The binder covered a mixed surface on polynucleotide kinase, where loops bearing aromatic and aliphatic side chains ran between short helical stretches, interspersed with acidic and basic residues. It was a 63-residue minibinder that met this surface with two helices. All structures and binding outcomes described here came from computation, and none was measured.

Target sequence: MREVYIFDIDGCVMSPIFPDFNNNESREKVVGDAVHNGNGIKLFPDFVKYYKKYCTQAESIFFITGRKRSEFGKLTNKHLLPLVNIKKFSVIYYPEAKPHKIRKYFNWKAKKIKAIIKSTTNKKDINIAKKVNYIFNIFDDLNDYFLKIRRYKDKQDVQIRLTLIEDENSWNQFLQ

Starting binder sequence: SVRQTEQYFEFAFFQLEGNLIKAMRRASGAEKAEVRREYRRKRRALKRFAAEVMRIVRARARQ

Here is the predicted structure of the unmutated complex.
Amino acid sequence: MREVYIFDIDGCVMSPIFPDFNNNESREKVVGDAVHNGNGIKLFPDFVKYYKKYCTQAESIFFITGRKRSEFGKLTNKHLLPLVNIKKFSVIYYPEAKPHKIRKYFNWKAKKIKAIIKSTTNKKDINIAKKVNYIFNIFDDLNDYFLKIRRYKDKQDVQIRLTLIEDENSWNQFLQ
Amino acid sequence: SVRQTEQYFEFAFFQLEGNLIKAMRRASGAEKAEVRREYRRKRRALKRFAAEVMRIVRARARQ
Repeated sequence: MREVYIFDIDGCVMSPIFPDFNNNESREKVVGDAVHNGNGIKLFPDFVKYYKKYCTQAESIFFITGRKRSEFGKLTNKHLLPLVNIKKFSVIYYPEAKPHKIRKYFNWKAKKIKAIIKSTTNKKDINIAKKVNYIFNIFDDLNDYFLKIRRYKDKQDVQIRLTLIEDENSWNQFLQ
Repeated sequence: SVRQTEQYFEFAFFQLEGNLIKAMRRASGAEKAEVRREYRRKRRALKRFAAEVMRIVRARARQ
């Protein structure tokens, strides 16, 4: 049994990089944040513990994000840096040409996850007729696309675990 | 740059929409109208703020 892990970033493994502009922060700080990006935001400690406990033996690990590489690639490398020496991963960024529309994002994300499942499960050794068994572990704070993945699971007969992350405390359930 | 700042705010509006979705998931039927009103207020505020920042950034790019 081999395991694949797929994580969202903002709201899932760390706090979102854009604070609410109507909170108690001064106008000067909000302007500064708009120009400098969220440099002080770190991965949730319990997510890092989860990654150490479960992801070191993973077949593959993907972060799929609504961030665009051209704007947030360096910041994303900084945010994910604590994980590099634990287990290597891939980052899939939202396409540069696509607008940030929530329905387009959910459709894109579902399509990318299906592509990962398909490419992983279609690996063949021509000399061996046996199929490798995979479990896909998918974590996100936005679950609007999960039904599309469940329907795909039913058609493909693969093991998929879908977990809604409500907040940073959601990771604690796996550390008992 | 002007383009980078525009894309920054595009992502900020996207994140605000994500926050609406989470708040609607948690709200009861009676609370949903208030959640939507709060979202619209925040969206208008973000739009005004983004316009001000873009004005500043564009002016600096011309100097």

Each step mutated the best design so far and was compared with it. Mutations were carried forward only when they improved on that design.

## Step 1: Gln7Arg and Val57Leu

Together, Gln7Arg and Val57Leu outperformed the starting design in silico, and both were kept. In the binder's first helix, Gln7 had simply rested against the target's Glu71. Arg7 retained that contact, formed salt bridges with Glu71 and Glu96, and hydrogen-bonded to Ser70, although it also approached the like charge of Lys68. Neither valine nor leucine at position 57, in the second helix, touched the target consistently. The long, positive arginine was therefore the likelier source of the gain, though the two mutations were not tested separately.

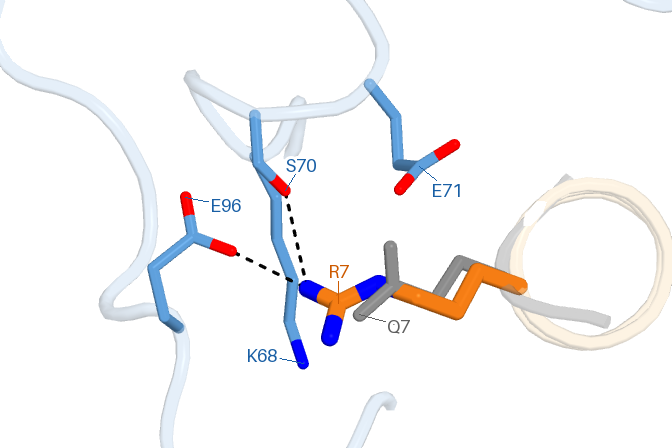
Gln7Arg beside the target's Lys68, Ser70, Glu71 and Glu96, with the old side chain in gray, the new one in orange and target residues in blue. Dashes in these pictures mark polar contacts in a single prediction; a bond that most other predictions lack is treated as absent in the text.

## Step 2: Glu10Arg

Glu10Arg, in the first helix, was predicted to be harmful and was discarded. The binder's Glu10 had only grazed the target's His100, and arginine found no lasting partner. Meanwhile, Arg7 lost its salt bridges to the target's Glu71 and Glu96, which suggested an indirect cost one helical turn away.

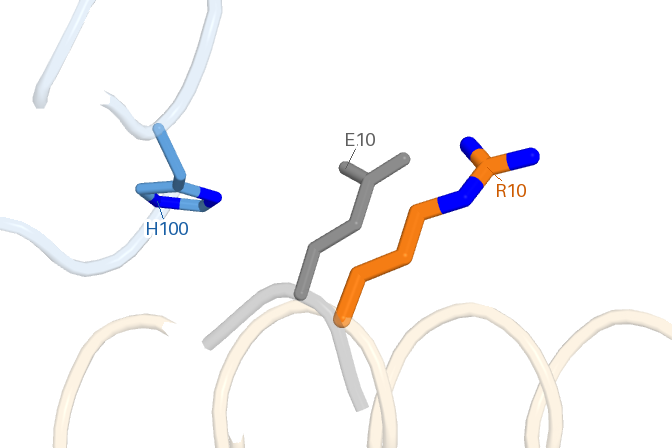
Glu10Arg near the target's His100.

## Step 3: Phe49Met

The prediction for Phe49Met was neutral, so phenylalanine stayed. In this comparison the second-helix ring made only marginal contact with the target's Arg27, whereas methionine lay against Arg27 and Val30. A flexible hydrophobic chain apparently served here too, but its extra contact brought no advantage.

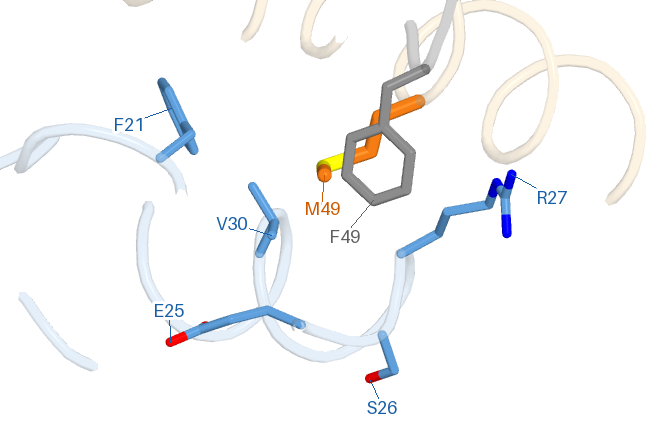
Phe49Met with the target's Phe21, Arg27 and Val30.

## Step 4: Glu10Asn

Glu10Asn underperformed in silico and was set aside. Asparagine lost the faint contact with the target's His100, and the Arg7 bridge to the target's Glu96 disappeared again. New contacts elsewhere, including a salt bridge from the binder's Glu52 to the target's Arg27, did not compensate. Since both a positive and a neutral replacement had this effect, Glu10 may have helped to position Arg7.

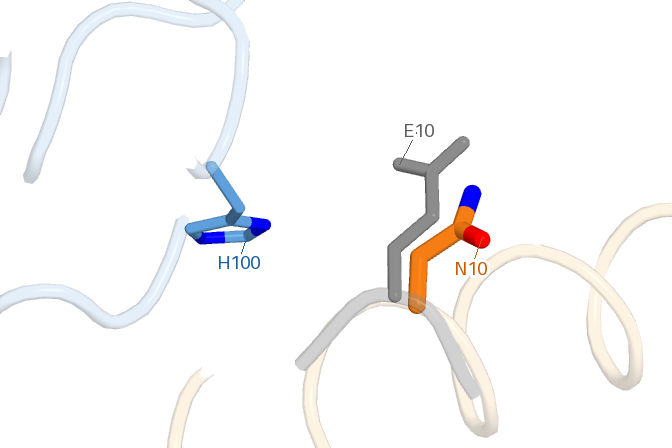
Glu10Asn near the target's His100.

## Step 5: Phe11Met and Gln15Phe

The first-helix pair Phe11Met and Gln15Phe underperformed by a wide margin in silico and was rejected. Phe11 had sat among the target's Ile17, Arg67, Phe72 and His100. Methionine occupied much the same site, exchanging Ile17 for Phe18 and Gly66. At position 15, glutamine had touched the target's Phe18, and phenylalanine also reached its Asp10 and Ile17. The contacts alone did not explain the loss. Removing a rigid ring from one site or placing one beside an aspartate could each have contributed.

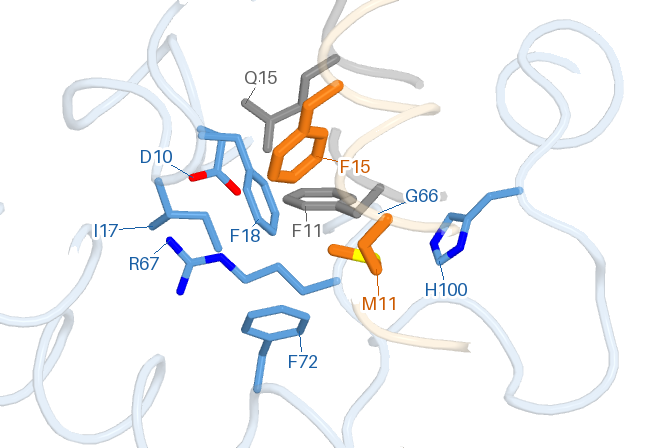
Phe11Met and Gln15Phe among the target's Asp10, Ile17, Phe18, Arg67, Phe72 and His100.

## Step 6: Asn19Glu

Asn19Glu was predicted to be helpful and joined the best design so far. Asparagine at this first-helix position had made no persistent contact, but the longer glutamate lay against the target's Phe18, despite coming near the negative Asp141. The binder's Leu16 also gained contact with Phe18, its Tyr8 with Pro19 and its Gln15 with Asp10, while Tyr8 left Glu71. Closer seating against this target loop plausibly outweighed the charge repulsion.

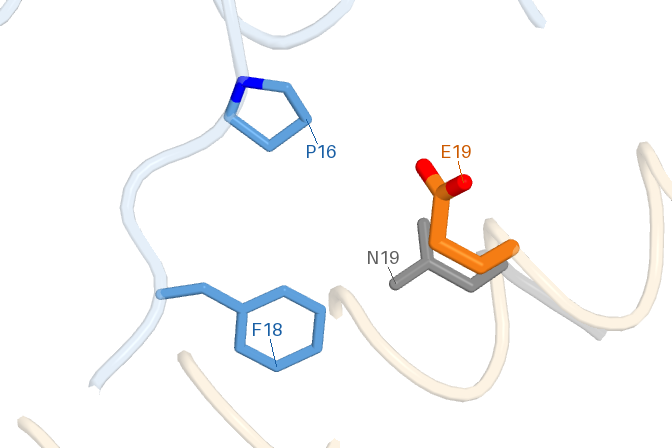
Asn19Glu beside the target's Pro16 and Phe18.

## Step 7: Leu57Tyr

Leu57Tyr proved harmless in silico but offered no gain, and leucine remained. By now Leu57 touched the target's Val31, whereas tyrosine leaned on Glu28. Other contacts shifted in both directions: the binder's Phe49 gained the target's Arg27 and Val31, while Arg7 lost its bridge to Glu71. The net result looked like an even exchange.

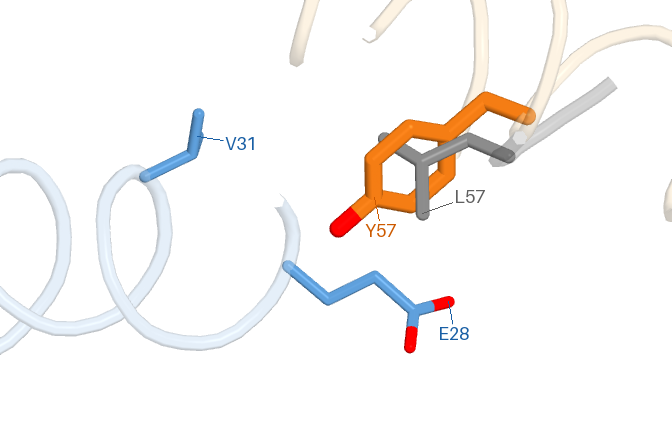
Leu57Tyr with the target's Glu28 and Val31.

## Step 8: Glu52Ser

With Glu52Ser, predicted binding was essentially unchanged, and the mutation was not retained. Glu52, in the second helix, had lain against the target's Arg27 and formed a salt bridge with it. Serine offered a hydrogen bond instead. The charge pair thus seemed dispensable, as can happen where water competes for both partners.

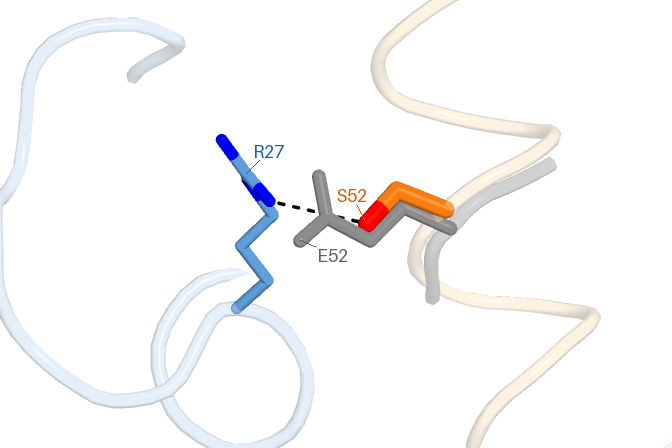
Glu52Ser beside the target's Arg27.

## Step 9: Glu17Leu and Glu52Pro

Combining Glu17Leu with Glu52Pro was predicted to be harmless, without improving the design, so neither was kept. In the first helix, leucine contacted the target's Ile102 just as glutamate had. Proline gave up the salt bridge and scarcely reached the target's Arg27, although the binder's Arg48 gained a backbone hydrogen bond to that residue. Opposing effects could have cancelled, but the result agreed with a minor role for Glu52.

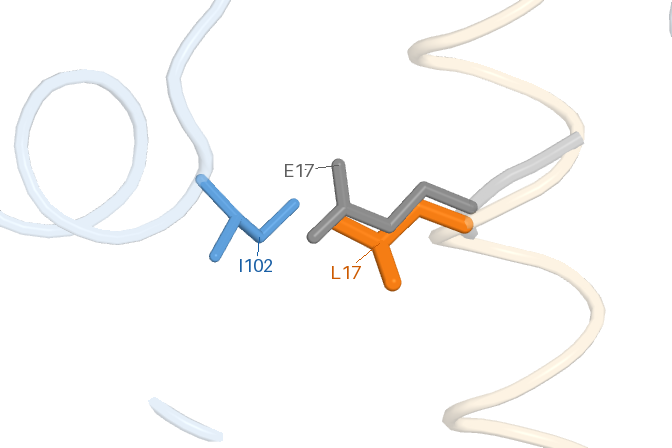
Glu17Leu against the target's Ile102.

## Step 10: Phe11Arg

Phe11Arg was predicted to be severely harmful and was dropped. Phenylalanine had nestled against the target's Gly66, Arg67, Phe72 and His100, but with arginine the binder could no longer be placed reliably. This single mutation showed how sensitive the position was. A site lined by rings and an arginine probably suited a flat, nonpolar side chain far better than another positive charge.

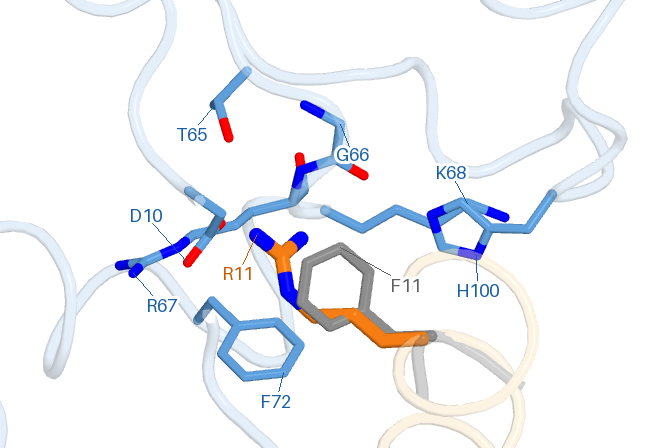
Phe11Arg, with the variant overlaid on the earlier design's pose, among the target's Gly66, Arg67, Phe72 and His100.

## Step 11: Tyr8Phe and Ala12Val

A variant carrying Tyr8Phe and Ala12Val, both in the first helix, outperformed the best design so far in silico and replaced it. Tyr8 had contacted the target's Pro19, Ala34 and Phe72 and hydrogen-bonded to the Ala34 backbone. Phenylalanine surrendered that bond but kept the packing and added Val35. Ala12 had touched the target's Pro19, and the bulkier valine reached Phe18 as well. Both mutations put more hydrophobic character against a nonpolar patch, a reasonable explanation for the gain, although their shares could not be separated.

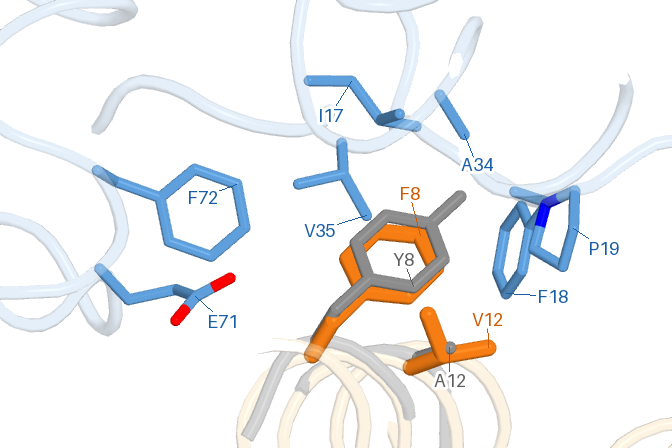
Tyr8Phe and Ala12Val against the target's Phe18, Pro19, Ala34, Val35 and Phe72.

## Step 12: Lys22Glu

Lys22Glu drastically underperformed in silico and was not carried forward. Lys22, in the first helix, had rested on the target's Asp141 and Leu142 and formed a salt bridge with Asp141. The variant yielded no trustworthy bound arrangement. Reversing the charge presumably turned attraction into repulsion, in a region where the binder's Glu19 already lay near the same aspartate.

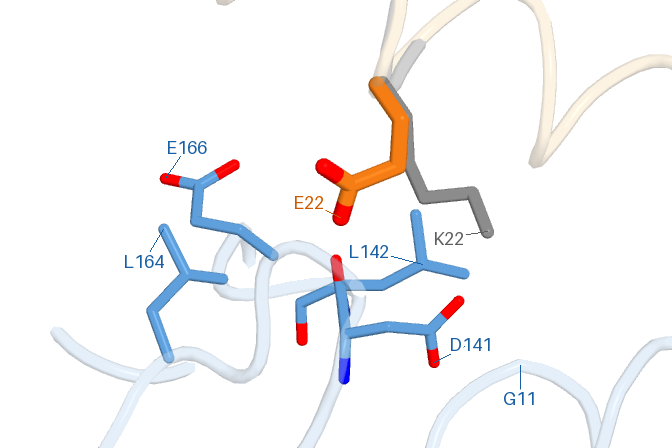
Lys22Glu, with the variant overlaid on the earlier design's pose, near the target's Asp141, Leu142 and Glu166.

## Step 13: Arg60Lys

Arg60Lys made no appreciable difference in silico, and arginine was left in place. Near the end of the second helix, both side chains lay against the target's Glu28 and formed a salt bridge with it. Either positive group appeared adequate.

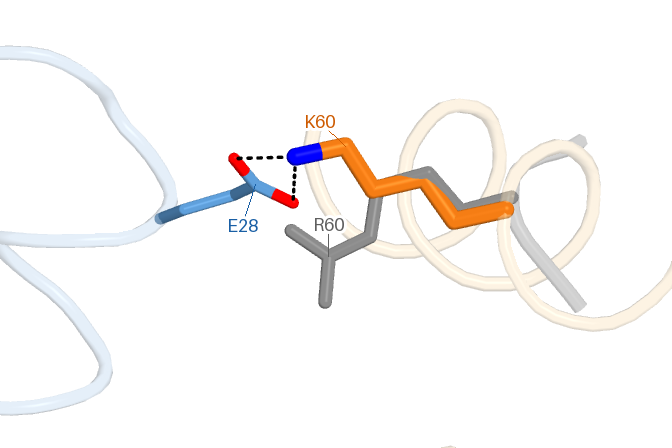
Arg60Lys beside the target's Glu28.

## Step 14: Phe14Tyr and Arg25Trp

Introduced together in the first helix, Phe14Tyr and Arg25Trp were predicted to be very harmful, and both were discarded. Tyrosine preserved the contacts of Phe14 with the target's His100, Ile102 and Tyr105. Arg25, however, had bridged to the target's Glu166, hydrogen-bonded to the Asp141 backbone and lain against Leu164. Tryptophan lost all of these and merely brushed Asn143. Loss of the arginine was the more evident explanation, though a cost from the tyrosine hydroxyl could not be excluded.

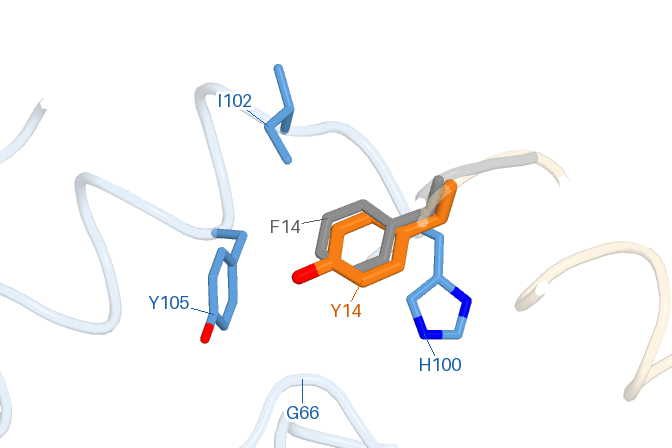
Phe14Tyr with the target's Gly66, His100, Ile102 and Tyr105.

## Step 15: Lys22Gln

Lys22Gln underperformed in silico, so lysine was retained. Glutamine still touched the target's Leu142 and replaced the salt bridge with hydrogen bonds to Asp141 and its backbone. The binder's Arg25 lost its own bond to that backbone. A neutral residue cost less than the negative one had, an ordering consistent with a preference for positive charge here.

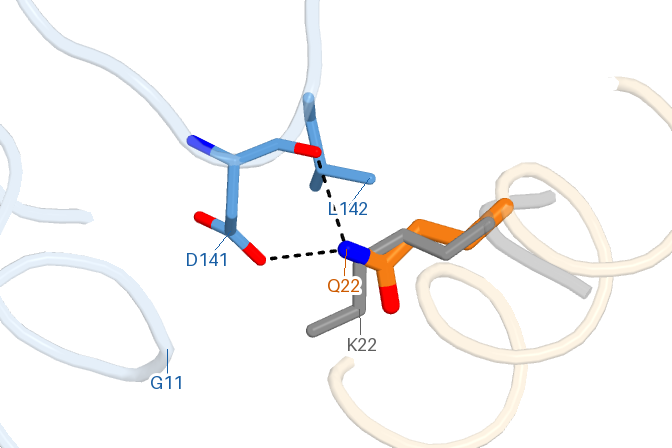
Lys22Gln beside the target's Asp141 and Leu142.

## Step 16: Phe11Thr and Phe49Trp

The combination of Phe11Thr and Phe49Trp was predicted to be harmful and was rejected. Threonine reached only the target's Phe72, abandoning Gly66, Arg67 and His100. Tryptophan matched the contacts that Phe49 now made with the target's Pro19, Phe21, Arg27, Val30 and Val31. The underfilled site at position 11 was the likelier cause, although neither mutation was tested alone.

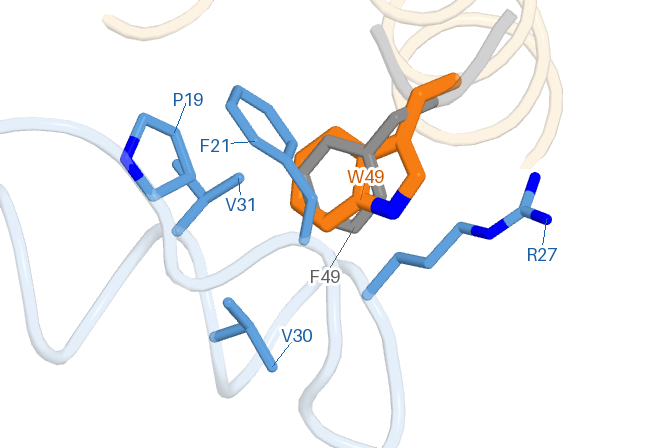
Phe49Trp against the target's Pro19, Phe21, Arg27, Val30 and Val31.

## The final design

The best design overall came from step 11 and carried Gln7Arg, Tyr8Phe, Ala12Val, Asn19Glu and Val57Leu. It far outperformed the starting binder in silico, and its interface was predicted with confidence.

Final binder sequence: SVRQTERFFEFVFFQLEGELIKAMRRASGAEKAEVRREYRRKRRALKRFAAEVMRILRARARQ

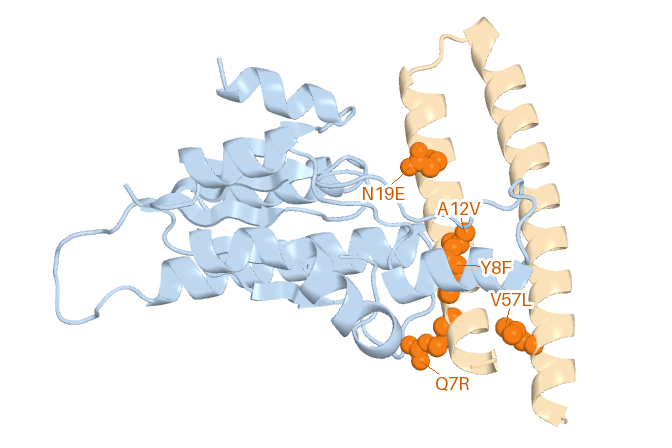
The final complex, with the target in pale blue, the binder in pale orange and side chains that differ from the start as orange spheres.

## What the predictions favored

The predictions favored a first helix with a hydrophobic centre and positive charges at either side. The binder's Phe11 filled the site formed by the target's Gly66, Arg67, Phe72 and His100, and every variant replacing it underperformed. Phe8 and Val12 covered the nonpolar patch around the target's Phe18, Pro19 and Val35, while Phe14 lay against its Ile102 and Tyr105. On the flanks, the binder's Arg7 paired with the target's Glu96, Lys22 with Asp141, and Arg25 and Arg26 with Glu166. Among these pairs, only Lys22 was isolated by single mutations. Glutamate was preferred at binder position 19, beside the target's Phe18, and at position 10, despite little direct contact.

The second helix was more permissive in the predictions. Position 49 accepted phenylalanine or methionine, position 57 leucine or tyrosine, and position 60 either arginine or lysine, while position 52 did not need its charge. The changes to avoid were replacing Phe11, especially with arginine, neutralizing or reversing Lys22, removing Glu10 and, less certainly, exchanging Arg25 for a bulky aromatic residue.